Mutating an antibody Fv against a Rieske domain-containing protein

The target was a Rieske domain-containing protein from Bacteroidota.

Target sequence: MKKRFTRYAFCLLITISGTLAPSCESNRGPLIPYVTVNRFLLLYSDLAGMGIGTTMVLHNEGVNGIVLYREADLLFHAYDRTCTQYPEHVAAVVEDSAFFGVFECPVCHSTYLLMNGGEPNSGPARYPLVEYRTSIQGDVLRIYN

Starting Fv, numbered sequentially along the heavy (H:) and light (L:) chains: VH: QVQLQESGPGLVKPSETLSLTCTVSGFPVYFGIWHWVRQAPGKGLEWLGVIDYYRYIDYNTPFTSRLTISVDTSKNQFSLKLSSVTAADTAVYYCAREIHNALAHWGQGTLVTVSS VL: EIVLTQSPDFQSVTPKEKVTITCRASQSVMDHLHWYQQKPDQSPKLLIKHASTLQSGIPSRFSGSGSGTDFTLTINSLEAEDAATYYCQQHEENPWTFGQGTKLEIK

Modelled complex:
Amino acid sequence: MKKRFTRYAFCLLITISGTLAPSCESNRGPLIPYVTVNRFLLLYSDLAGMGIGTTMVLHNEGVNGIVLYREADLLFHAYDRTCTQYPEHVAAVVEDSAFFGVFECPVCHSTYLLMNGGEPNSGPARYPLVEYRTSIQGDVLRIYN
Amino acid sequence: QVQLQESGPGLVKPSETLSLTCTVSGFPVYFGIWHWVRQAPGKGLEWLGVIDYYRYIDYNTPFTSRLTISVDTSKNQFSLKLSSVTAADTAVYYCAREIHNALAHWGQGTLVTVSS
Amino acid sequence: EIVLTQSPDFQSVTPKEKVTITCRASQSVMDHLHWYQQKPDQSPKLLIKHASTLQSGIPSRFSGSGSGTDFTLTINSLEAEDAATYYCQQHEENPWTFGQGTKLEIK
Repeated sequence: MKKRFTRYAFCLLITISGTLAPSCESNRGPLIPYVTVNRFLLLYSDLAGMGIGTTMVLHNEGVNGIVLYREADLLFHAYDRTCTQYPEHVAAVVEDSAFFGVFECPVCHSTYLLMNGGEPNSGPARYPLVEYRTSIQGDVLRIYN
Repeated sequence: QVQLQESGPGLVKPSETLSLTCTVSGFPVYFGIWHWVRQAPGKGLEWLGVIDYYRYIDYNTPFTSRLTISVDTSKNQFSLKLSSVTAADTAVYYCAREIHNALAHWGQGTLVTVSS
Repeated sequence: EIVLTQSPDFQSVTPKEKVTITCRASQSVMDHLHWYQQKPDQSPKLLIKHASTLQSGIPSRFSGSGSGTDFTLTINSLEAEDAATYYCQQHEENPWTFGQGTKLEIK
């Protein structure tokens, strides 16, 4: 199984007309500490009442909790709530009161768009939220890494 | 709103390096996950590789020794270089943006012909 | 690598009919499968993501189903503009792979 979180940085030396202009392409290791996640939720009980476009927080999962975003009846996205300014500060992102699917770090005020892969929208963060895999088999949602 | 446009030479000689650039507008290249896909004339789609500027890069197995994907954030572009090309590398080359593991946005494609 | 086999390779169809295209994976891909449409001389367009979720802007006559190894794309009432080649694609593991394609033509 291929993972998106492991790559070592490579620095490329680019020379142009007598000028040395180093260019570095960086692939960092895990943005936050690794914890094993393997959570099962029942679609018609654990997730009952969760509307499309809404979120649910799973406390005590992942590093600082997992937020689940429901894009469609059978499509969920799971993110670790840890702000990706880690380890500069340790904070769990919280829902923006004005917009569903927008989460904000209470420390640095970086915002993240859960509908777009947890991508940073504003503030100092440069990395998306860490996303866990999801799959549905029968009536069961699995969240894992 | 997000638009991708491939550019580069349409003709490349055998054994040389095929070099293409995808210009991204409407979205910063350093936030995205970017793919190259090709399609030989009359054939199906073939995934070449992916780059996430800050997280990872991966290539399809037969290309690992010949393929380089890179990003230029100052120009908002990402690029493909394929070395030691043969006629089998003749194809339409597409750049694409991934959202939630799906290729949601595609460039128009550019035909590259490998011929003497 | 995971091989995706589509069926049929080609189908000539009458407007307003229901069309079914299948995709079989060589090993389980769970629900990690997408469908793309490619009209002649155009780029592929995402139709169905994650087996059954309709992409924004795609007409509701398109639907997808399946999980594991067997997947189906359905066009409930075919329209002339649906003449195209359809590809399934898995993202369970790298390398990402596509089916060989199914070409639909209008009678």

Every structure and outcome described here was predicted by computation, not measured.

The first design carried H:H100L, and its predicted affinity fell sharply. In the starting Fv, this CDR-H3 histidine lay against target residues H77 and G117 (target residues take no prefix) and hydrogen-bonded to H77, Y79 and the G117 backbone. A leucine side chain cannot make those bonds, which probably explains why the variant could not be placed reliably on the target. The starting Fv remained the baseline, the best design so far.

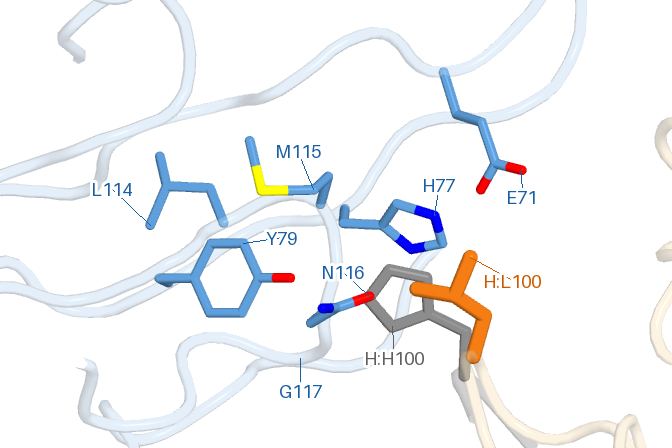
H:H100L overlaid on the baseline pose near H77, Y79 and G117, with the old side chain gray, the new one orange and target residues blue. Throughout, dashed lines are the polar contacts of just the one model drawn; the discussion ignores those that don't recur across predictions.

Under H:E98F, predicted binding was severely impaired. The CDR-H3 glutamate had formed a salt bridge with R4. Phenylalanine replaced its charge with a bulky ring, and no dependable binding mode emerged. The mutation was dropped.

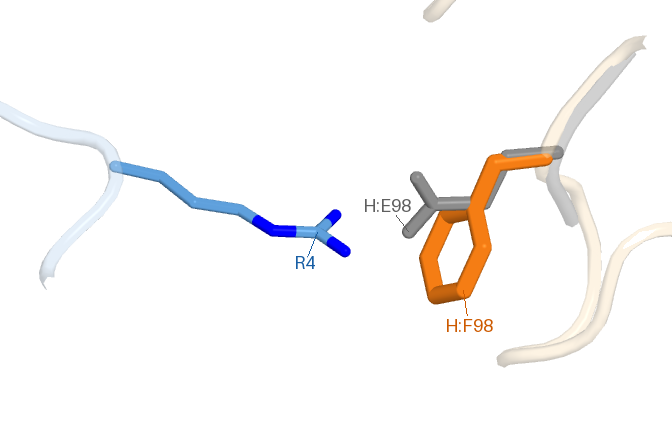
H:E98F overlaid on the baseline pose beside R4.

H:F31A was predicted to leave the Fv binding more tightly. The CDR-H1 phenylalanine had rested on P120, whereas alanine only grazed R126 and P128. Elsewhere, H:Y54 gained contact with L31 and the L:H91 backbone bonded to R133, while H:R55 left P128 and H:Y56 lost its hydrogen bond to R4. Removing the ring may have let the Fv settle more favorably. This design became the baseline.

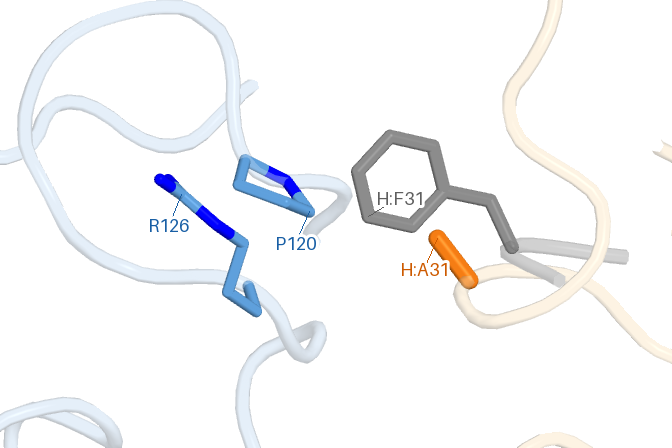
H:F31A with P120 and R126.

Introducing L:T53S gave much looser modelled binding. The CDR-L2 threonine had touched both A72 and L75, but serine, lacking its methyl group, reached only L75. L:M30 also lost contact with S135, although H:D58 gained a salt bridge with R7. The methyl probably mattered for a close fit against this small nonpolar patch, and threonine was kept.

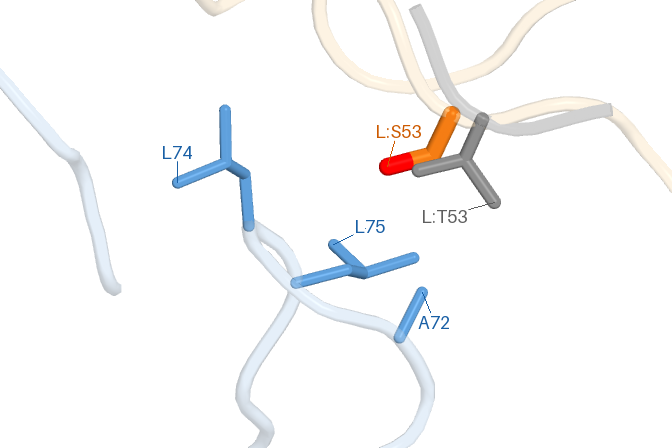
L:T53S with A72, L74 and L75.

Predicted affinity for the H:Y54S variant went down. The CDR-H2 tyrosine had leaned on L31, while serine found no lasting partner. A new contact between H:Y30 and Y127 apparently did not make up for the missing ring, and the baseline stood.

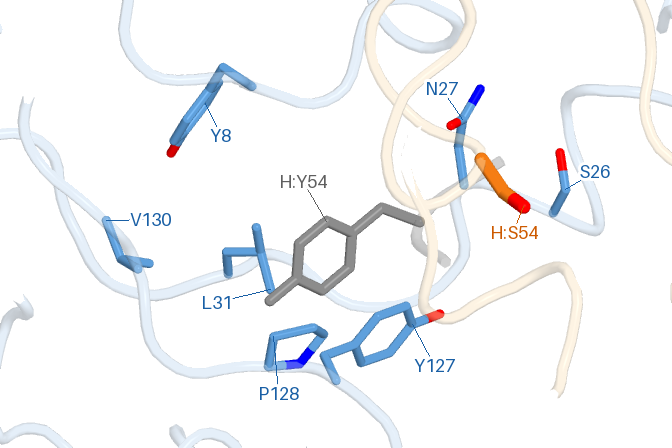
H:Y54S with target residues including L31, Y127 and P128.

With H:R55N, computed binding improved. Arginine at this CDR-H2 position had lain against E25. Asparagine met N27 instead, and neighboring H:Y54 gained contact with P30. A shorter, neutral side chain may have helped the loop seat that tyrosine. The mutation joined H:F31A in the baseline.

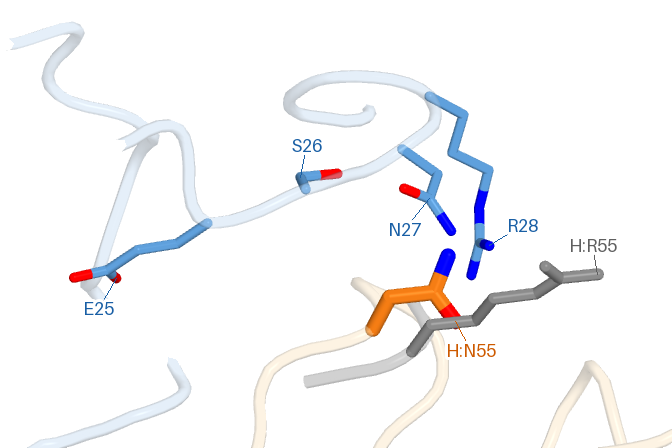
H:R55N with E25, S26, N27 and R28.

H:Y53H left the Fv binding far less tightly in the prediction. This CDR-H2 tyrosine had packed against L31 and P128, nonpolar partners well suited to a broad ring. The smaller, more polar histidine probably covered them poorly, though the variant's placement was too uncertain to tell. Tyrosine stayed.

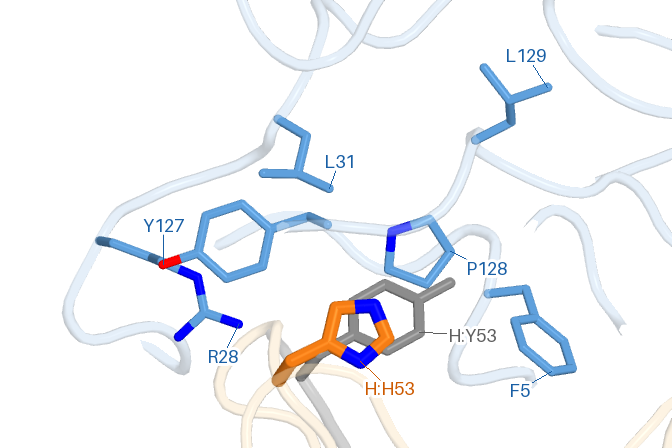
H:Y53H overlaid on the baseline pose near L31, Y127 and P128.

When H:A31Y was introduced, looser binding was predicted. Tyrosine pressed against P120 and R126, where alanine had only brushed the target, but contacts were lost between H:Y54 and P30, H:I99 and N116, and L:D31 and S135. Both aromatics tried here ranked below alanine, suggesting that local packing came at the expense of the wider fit. Alanine was retained.

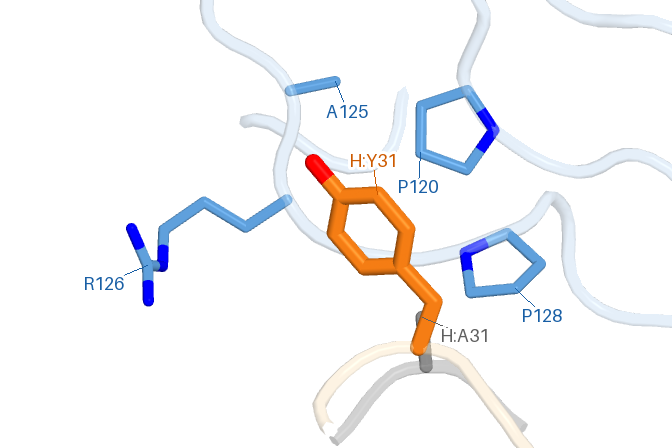
H:A31Y with P120, A125, R126 and P128.

For L:K49P, expected affinity dropped steeply. Although a framework residue, the lysine had formed a salt bridge with E71 and touched L75. Proline removed the charge and may also have distorted the backbone leading into CDR-L2. No convincing complex was obtained, and the design was set aside.

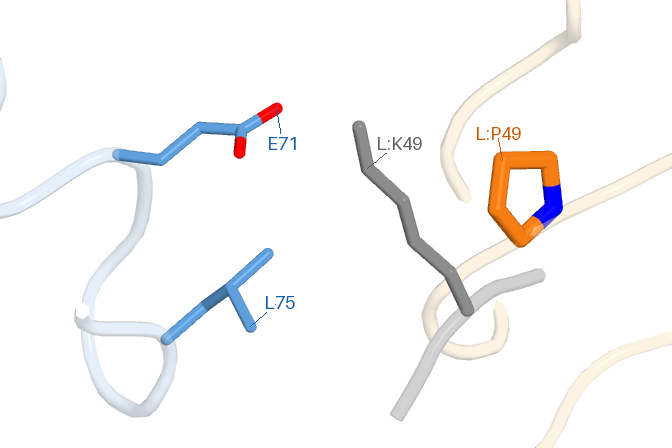
L:K49P with E71 and L75.

Modelled binding under H:N55V was impaired. Asparagine had contacted N27, whereas valine met the target's V57 with the Fv in a different orientation. Valine branches close to the backbone and may have suited the loop's shape less well. The baseline kept asparagine.

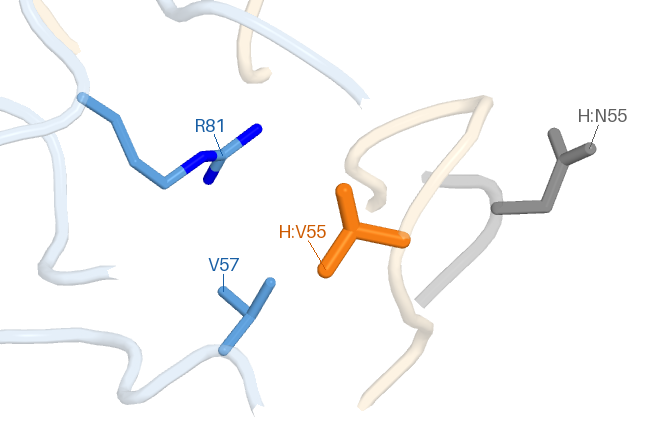
H:N55V with target residues V57 and R81, the baseline Fv overlaid on the variant's pose.

H:H100Y was predicted to leave the Fv holding the target much less tightly. Histidine had fitted against H77, M115 and G117 while making its hydrogen bonds, and with tyrosine the binding mode became uncertain. Since leucine had also fared badly, the site seemed to need histidine's particular size and ring nitrogens. The mutation was discarded.

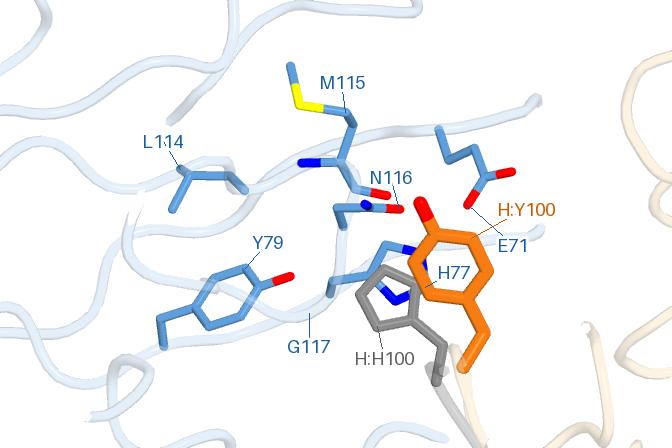
H:H100Y overlaid on the baseline pose near H77, Y79, M115 and G117.

Introducing L:T53R produced far looser predicted binding. Threonine's snug fit against A72 and L75 gave way to a long, charged side chain, and the Fv had no well-defined position. Serine had apparently been too small for this patch and arginine too large or too polar, so threonine remained.

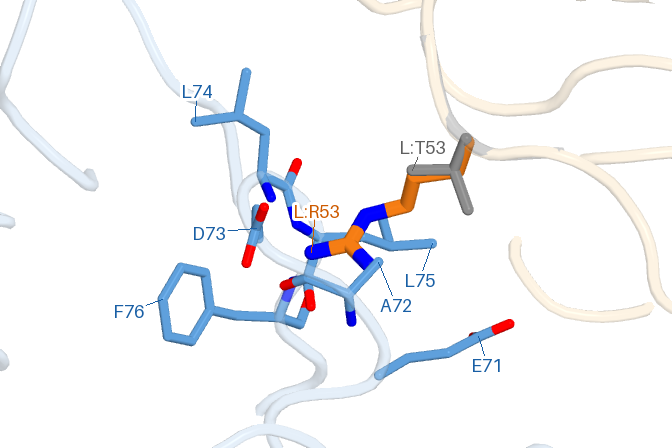
L:T53R overlaid on the baseline pose near E71, A72 and L75.

Predicted affinity for H:Y30H stayed about the same. The CDR-H1 tyrosine had contacted R126 and Y127, while histidine kept only R126 and the Fv shifted. The Y127 contact thus looked dispensable, but the baseline was left unchanged.

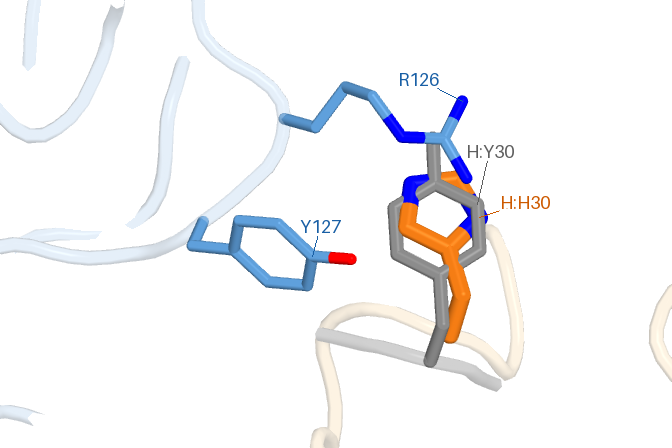
H:Y30H with R126 and Y127.

Under H:N101F, computed binding was greatly improved. The CDR-H3 asparagine had scarcely reached R4 and R133, whereas phenylalanine lay against R133. An aromatic ring can cover an arginine's aliphatic stem and interact favorably with its positive charge, either of which could account for the gain. This design became the baseline.

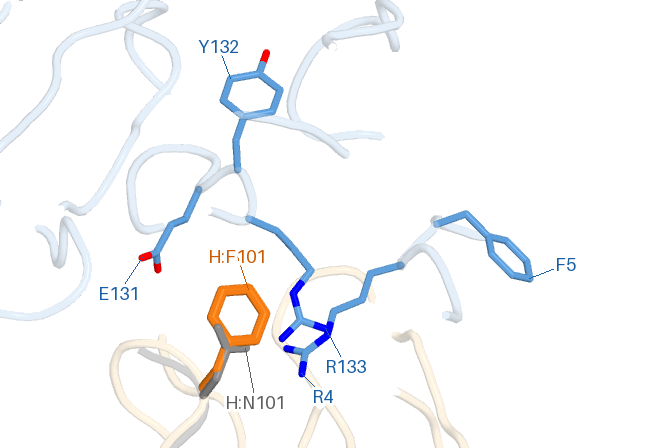
H:N101F with target residues including R4, F5 and R133.

L:M30S left the Fv binding about as tightly in the prediction. The CDR-L1 methionine had touched S135 and Q137, and serine kept only Q137. The longer side chain seemed to add little, but the mutation offered no advantage and was not carried forward.

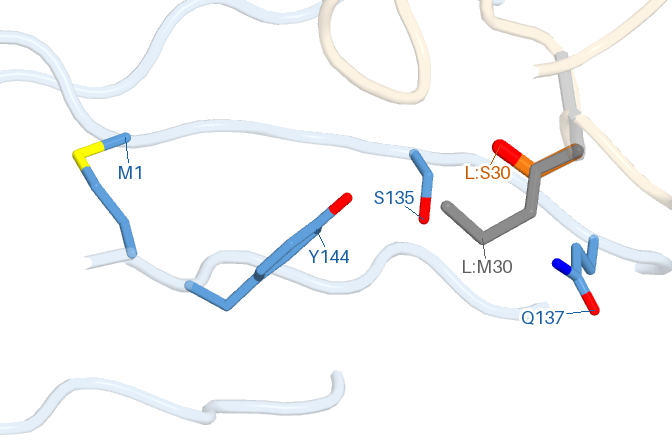
L:M30S with M1, S135, Q137 and Y144.

With H:N55G introduced, modelled binding held roughly steady. In this baseline the asparagine only skimmed R28. Glycine made no persistent contact, and L:H32 lost its hydrogen bond to R133 without evident cost. Asparagine and glycine both adopt turn conformations readily, so loop shape may have mattered more here than direct contact. Asparagine was kept.

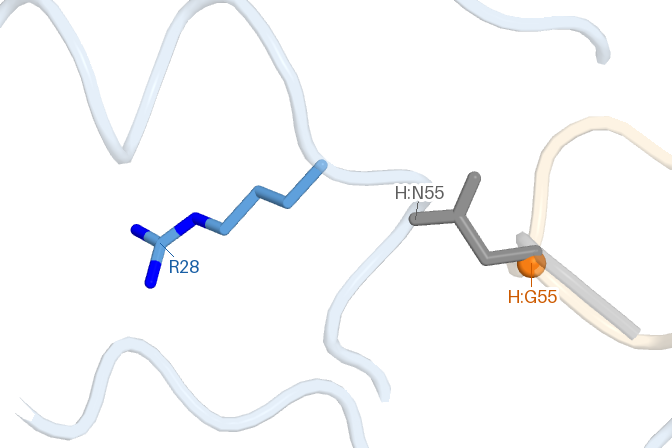
H:N55G beside R28.

The best design overall was H:F31A/H:R55N/H:N101F, which had a confidently modelled interface and was predicted to bind far more tightly than the starting Fv.

Final sequence: VH: QVQLQESGPGLVKPSETLSLTCTVSGFPVYAGIWHWVRQAPGKGLEWLGVIDYYNYIDYNTPFTSRLTISVDTSKNQFSLKLSSVTAADTAVYYCAREIHFALAHWGQGTLVTVSS VL: EIVLTQSPDFQSVTPKEKVTITCRASQSVMDHLHWYQQKPDQSPKLLIKHASTLQSGIPSRFSGSGSGTDFTLTINSLEAEDAATYYCQQHEENPWTFGQGTKLEIK

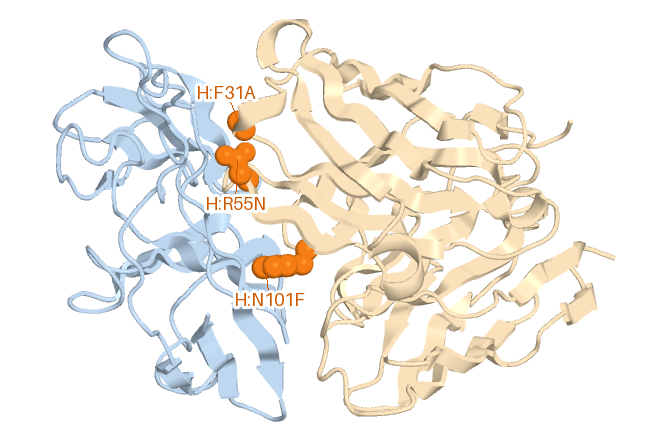
The whole final complex, with the target pale blue, the Fv pale orange and the side chains changed by H:F31A/H:R55N/H:N101F as orange spheres.

Against this target, the predictions favored a CDR-H3 with histidine at H:100 to bond with H77, Y79 and the G117 backbone, glutamate at H:98 to pair with R4, and phenylalanine at H:101 to cover R133. They also favored tyrosines at H:53 and H:54 over the nonpolar surface of P30, L31 and P128, lysine at L:49 opposite E71, and threonine at L:53 against A72 and L75. The final model included a salt bridge from H:R97 to E119 and light-chain hydrogen bonds to R133, T134 and I136, but the residues making them were never mutated.

At H:31 the predictions preferred small alanine to an aromatic ring, and at H:55 asparagine or glycine to arginine or valine, while H:30 tolerated histidine and L:30 serine. They argued against removing the charged partners of R4 and E71, shrinking the tyrosines at H:53 and H:54, resizing L:T53, or trading the hydrogen bonds of H:H100 for hydrophobic bulk.